Q: The target is small ribosomal subunit protein uS9 from Pseudomonas aeruginosa.

Target sequence: MSATQNYGTGRRKTATARVFLRPGTGKISINNRGLDQFFGRETARMVVRQPLELTETVEKFDIFVTVVGGGVSGQAGAIRHGITRALIEYDETLRSSLRKAGYVTRDAREVERKKVGLRKARKRPQYSKR

Starting minibinder: GRMEELMEFAMDILGVIFKNPERGRRLTLAYYRRQGASRAELREVAERIRNQPGLPDFLVEEFAAIIEELLAE

Predicted structure:
Amino acid sequence: MSATQNYGTGRRKTATARVFLRPGTGKISINNRGLDQFFGRETARMVVRQPLELTETVEKFDIFVTVVGGGVSGQAGAIRHGITRALIEYDETLRSSLRKAGYVTRDAREVERKKVGLRKARKRPQYSKR
Amino acid sequence: GRMEELMEFAMDILGVIFKNPERGRRLTLAYYRRQGASRAELREVAERIRNQPGLPDFLVEEFAAIIEELLAE
């Protein structure tokens, strides 16, 4: 099989995911387990599926994931991030919609400049934590 | 340590092998030769990759073949 194959890494909190994406029928394997077997929590399964549903590619790819570190929410986020990056590698035109949905992780400069600000304005400088 | 470094490369190069097998093979050969990896170290890397959950079988087999090429030297 001489299919185009795409690869993406994702990170969330302390979790790291490696995502191997190839043409297929929608099979998702995470650490050799199915999506429902790996994540007992529905919200985590939804997070993983979000980029595929947004781009209407749910049944287009078979996806293999190696994930380490973090907890359930971190792992789901890392996998979503990795799937998103692999999809963009597959088709650059998907970037805009995936970015608007918030699935593309900001680069290191963007994270560094956007301090973790509290949306409740009262946490201004006088609440200096450090 | 040394084994963690050898394994870190192995895990990272799988993505390159996945997308471009010939390029991945050349880079893998060059890396382990440059590191002077012993036969015992090469066997251990291959064993750990074979036991890594979540990797596609064909990719594991491809990596193992590259390691066998090194061991045949």

A: All structures and effects on binding here are computer predictions, not measurements.

Q: How does the first round, L14M/F18R/P53N/F58H on the binder, turn out?

A: It ranks lower than the start. Originally, binder L14 and F18 lie against target F20, on a strand, with F18 also meeting target Q5, N6 and L21. Binder P53 rests on target N31, and binder F58 grazes target Q5 and R22. After the swaps, the binder cannot be placed reliably. Putting charged arginine on a partly hydrophobic patch may contribute, but no swap is tested alone.

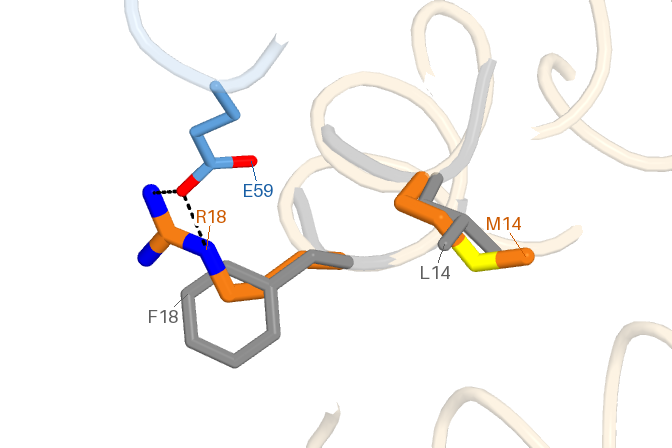
Binder F18R/L14M with target E59, the old binder overlaid on the new pose, with old side chains gray, new ones orange and target residues blue. Dashes in these pictures mark polar contacts in a single prediction; the text follows the consensus of the predictions, so the two can differ.

Q: What about F18Y/G36R/E61R/E62I?

A: It ranks about level, so the start remains the current lead. Binder Y18 keeps the phenylalanine's contacts and adds a hydrogen bond to the backbone of target L21. The other swapped positions have no lasting contact before or after. Binder E8 gains a salt bridge to target K129 and binder F9 meets target Y127, while binder K19 stops packing against target E89.

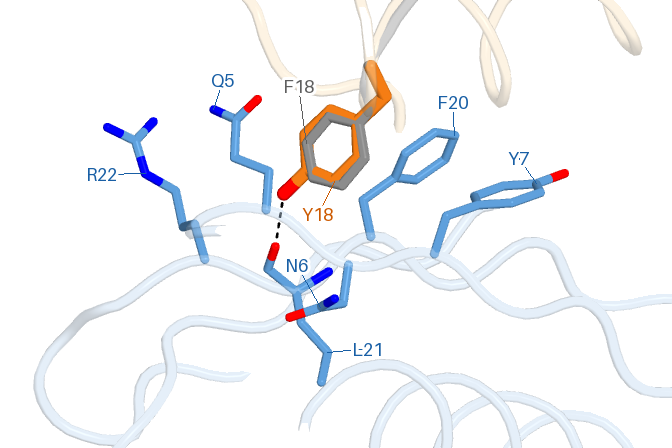
Binder F18Y among target Q5, N6, Y7, F20, L21 and R22, with the old binder overlaid on the new pose.

Q: And M11Q/F18Q/L55N/F58Q?

A: This is predicted to impair binding. In the lead, binder M11 leans on target R18, binder F18 and L55 cover target F20, and binder F58 brushes target Q5 and R22. All become polar amides, and no dependable binding mode emerges. Together, they probably remove too much hydrophobic surface.

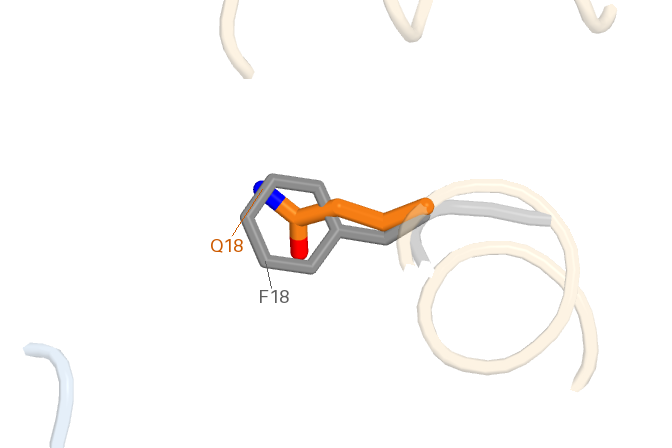
Binder F18Q, with the old binder overlaid on the new pose and no target residue near enough to draw.

Q: What does G15W/F18Q do?

A: It comes out behind. Binder G15, in the first helix, lightly touches target Y7 and F20, close to where binder F18 packs. The variant's placement is uncertain. Tryptophan may crowd that spot, glutamine may be a poor substitute for the aromatic ring, or both.

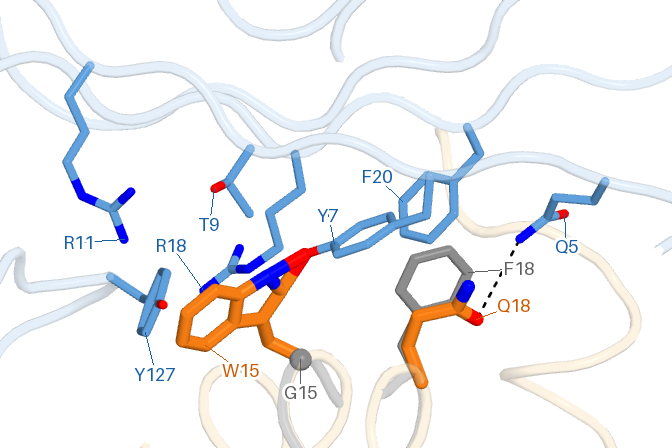
Binder G15W/F18Q with target Q5, Y7, T9, R11, R18, F20 and Y127, the old binder overlaid on the new pose.

Q: How does I66T fare?

A: The ranking is essentially unchanged, and the swap is dropped. Neither side chain at this position in the binder's fourth helix holds a target contact. Elsewhere, binder F18 gains packing with target Y7, while binder M11 loses its packing with target R18.

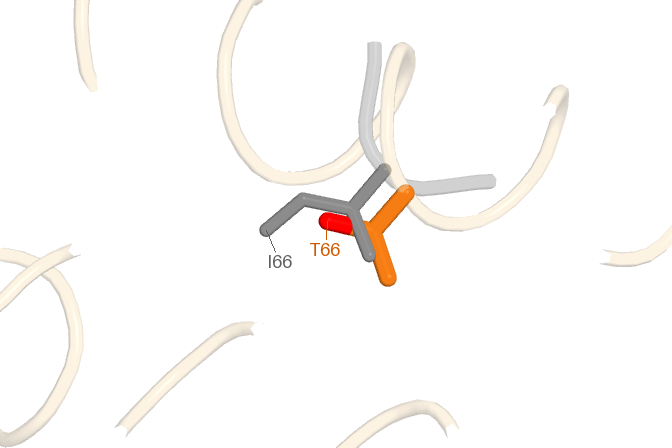
Binder I66T, with no target residue close enough to show.

Q: What happens with Q52T?

A: It ranks higher and becomes the current lead. Glutamine and threonine both just skim target T66, so the contacts don't explain the gain. The shorter, branched threonine might steady this binder loop, whose next residues meet target N31, N32 and F20.

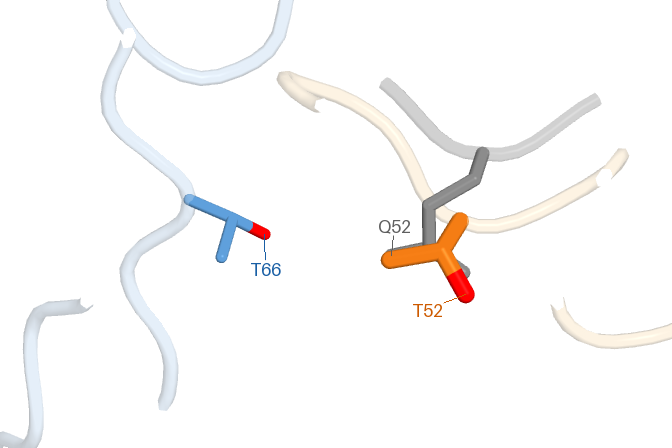
Binder Q52T beside target T66.

Q: With T52 in place, what about V16E/R23E/R34E/G36R?

A: That ranks worse. None of these binder positions engages the target consistently in the lead. Afterward, binder E16 rests on target L118, binder E23 grazes it, and binder E34 meets target P125, while binder R36 stays free. Binder E5 also forms salt bridges with target R124 and R130, and binder F9 reaches target A121. These added contacts near the target's C-terminus leave the drop unexplained.

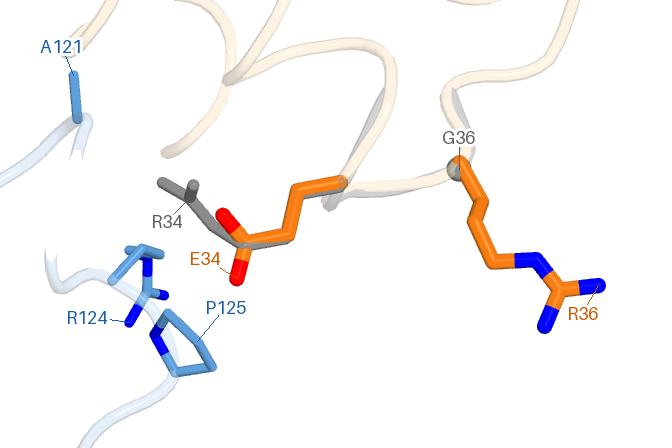
Binder R34E/G36R with target A121, R124 and P125, the old binder overlaid on the new pose.

Q: And F18Y by itself?

A: It comes out roughly even with the lead and is not kept. The ring still sits against target Q5, N6, F20 and L21, and its hydroxyl allows the hydrogen bond to the L21 backbone. Binder L14, however, loses its packing on target F20.

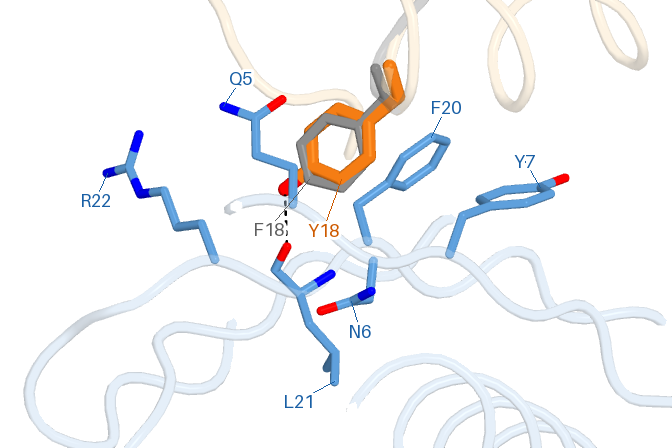
Binder F18Y with target Q5, N6, Y7, F20, L21 and R22.

Q: What comes of F9I/P56L?

A: It ranks far lower. In the lead, binder F9 has no persistent partner on the target, whereas binder P56 nestles against target F20 and F64. The variant has no trustworthy docked arrangement. Proline both restricts a loop and stacks well on aromatic rings, making its loss the likelier cause, though F9I cannot be excluded.

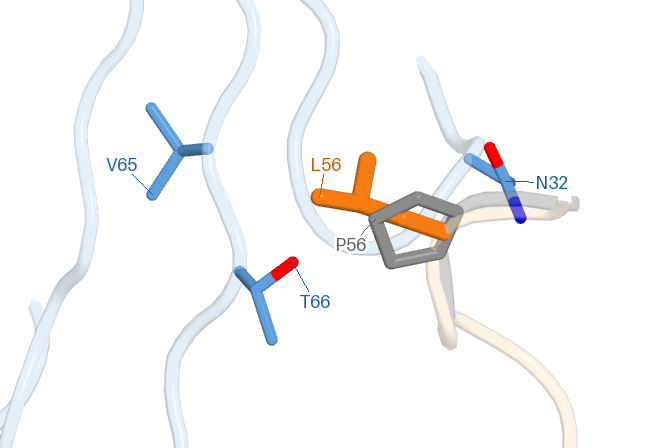
Binder P56L with target N32, V65 and T66, the old binder overlaid on the new pose.

Q: How about I13V/V45I?

A: The pair comes out slightly ahead and joins Q52T in the current lead. These positions, in the binder's first and third helices, make no sustained target contact before or after. A small adjustment of the binder's own packing is possible, but the contacts offer no explanation.

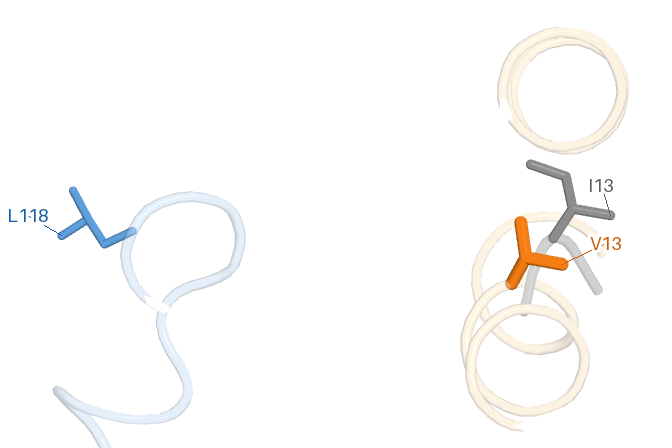
Binder I13V with target L118.

Q: What does F18Y do on this lead?

A: Here it ranks worse, so F18 stays. Tyrosine again preserves the ring's packing and bonds to the backbone of target L21, and binder F58 gains packing with target Q5. Nothing there accounts for the decline, but it shows that an extra hydrogen bond need not improve predicted binding.

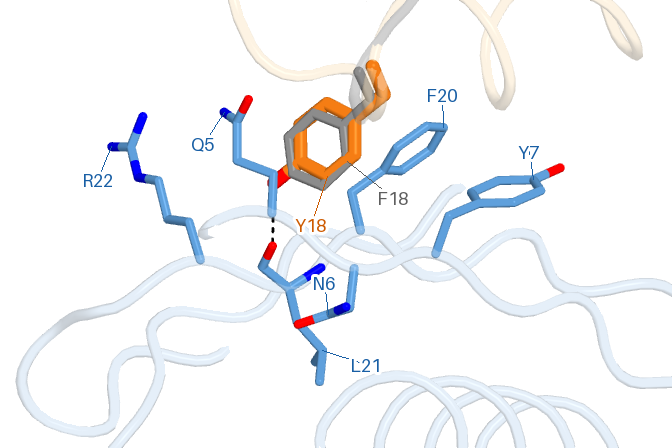
Binder F18Y surrounded by target Q5, N6, Y7, F20, L21 and R22.

Q: And the round with L55T?

A: It is predicted to impair binding severely. Binder L55 reaches from the loop onto target F20, and with threonine the prediction finds no convincing placement. Since this swap stands alone, the leucine clearly matters to the ranking. Threonine is probably too short and polar to cover the target's ring.

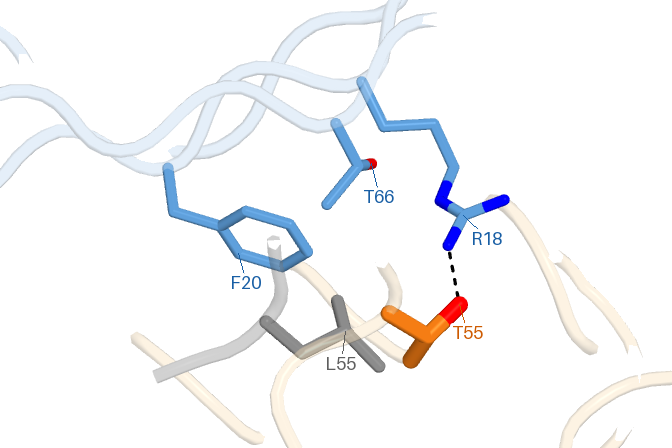
Binder L55T with target R18, F20 and T66.

Q: Where does L14I land?

A: Far behind the lead. Isoleucine still contacts target F20, as leucine does, but the binder's loop suffers. Binder P53 and G54 lose their backbone hydrogen bonds to target T66 and N32, respectively, and binder P56 comes off target F20. Branching nearer the helix backbone may shift the fit enough to disturb that loop, even though size and hydrophobicity are preserved.

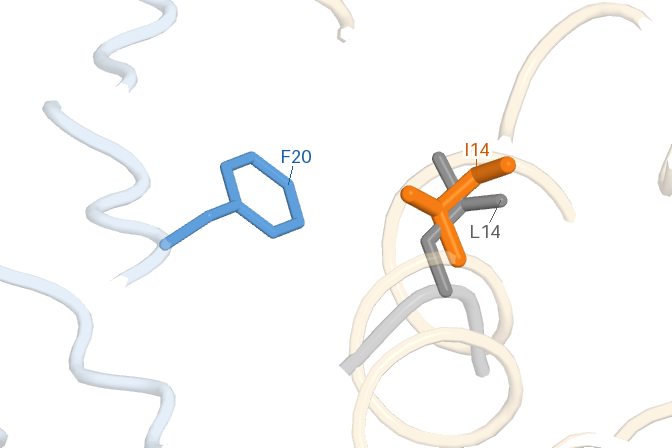
Binder L14I beside target F20.

Q: What is the result for E5W?

A: It ranks about the same, and the lead is unchanged. Binder E5, in the first helix, has no regular contact, whereas tryptophan lies against target P125. Binder G1 and E4 also gain hydrogen bonds to the backbone of target P125 and R130, respectively. Binder K19 loses its packing with target Y7 and E89, which may offset those additions.

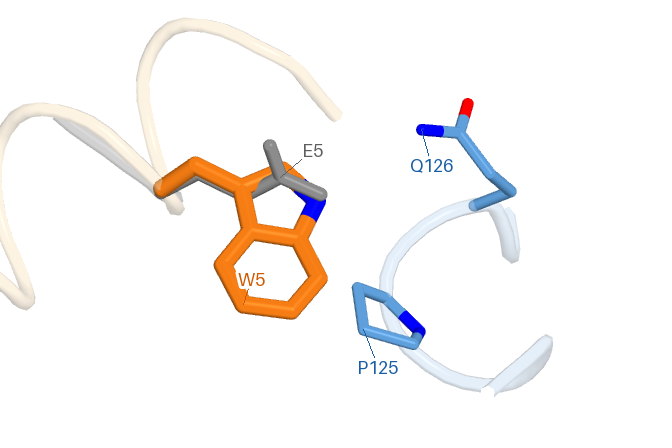
Binder E5W with target P125 and Q126, the old binder overlaid on the new pose.

Q: And F18Y/R23E/E47A/F58D?

A: This ranks far higher and becomes the current lead. Binder F58, in the fourth helix, rests against target R22 in the previous lead; aspartate instead forms a salt bridge with that positive side chain. Binder Y18 retains the ring's packing and hydrogen-bonds to target R22 and the L21 backbone, while its own backbone bonds to target Q5. Binder positions 23 and 47 have no stable target contact either way.

Because F18Y alone ranks level or lower, a plausible reading is that Y18 and D58 cooperate around target R22. Still, no variant isolates F58D, R23E or E47A, so the credit belongs to the set.

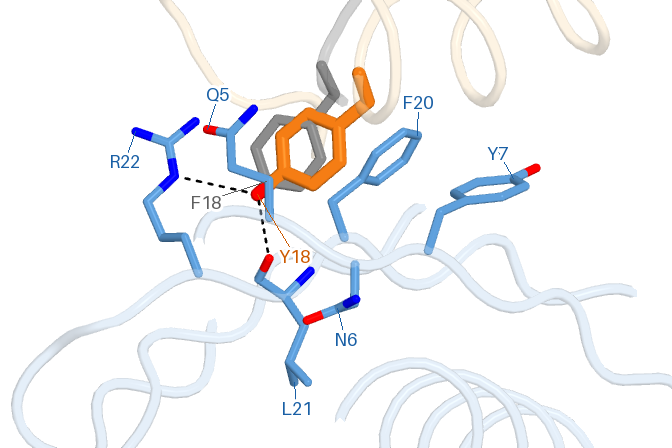
Binder F18Y alongside target Q5, N6, Y7, F20, L21 and R22.

Q: Which design is best overall?

A: The one carrying I13V/F18Y/R23E/V45I/E47A/Q52T/F58D. It ranks far better than the start, and its interface is predicted with confidence.

Final sequence: GRMEELMEFAMDVLGVIYKNPEEGRRLTLAYYRRQGASRAELREIAARIRNTPGLPDDLVEEFAAIIEELLAE

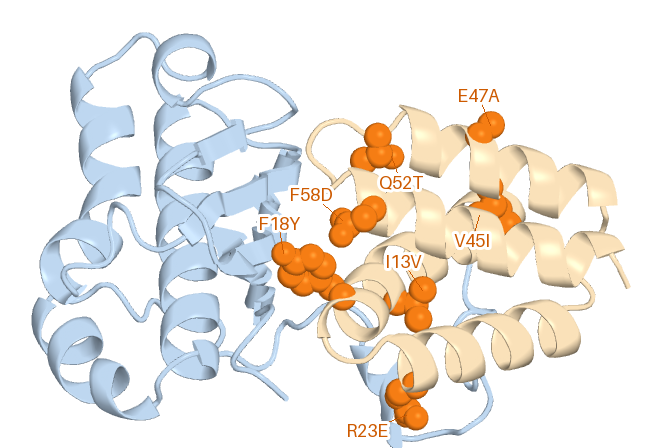
The whole final complex, with the target pale blue, the binder pale orange and side chains that differ from the start as orange spheres.

Q: What does this target want from a binder?

A: The predictions favor a closely fitted hydrophobic cover over target F20, supplied in the final design by binder Y18, L55, P56 and L59. They favor leucine at binder positions 14 and 55, and probably proline at 56, which also meets target F64. In the same loop, the backbone of binder P53 and G54 bonds to target T66 and N32, and threonine ranks above glutamine at binder position 52. An aromatic ring appears preferred at binder position 18, though its nonaromatic replacements all come with other swaps.

Around that center, the best-ranked design pairs opposite charges: binder D12 with target R18, binder K19 with target E89, binder D58 with target R22, and binder E8 with target R113. Binder M11 and F9 add nonpolar packing on target R18 and L118, respectively.

The predictions argue against replacing the central hydrophobic residues with polar, nonaromatic ones, and against isoleucine at binder position 14. They also give little reason to chase contacts with the target's last few residues, since the variants that gain them rank no higher.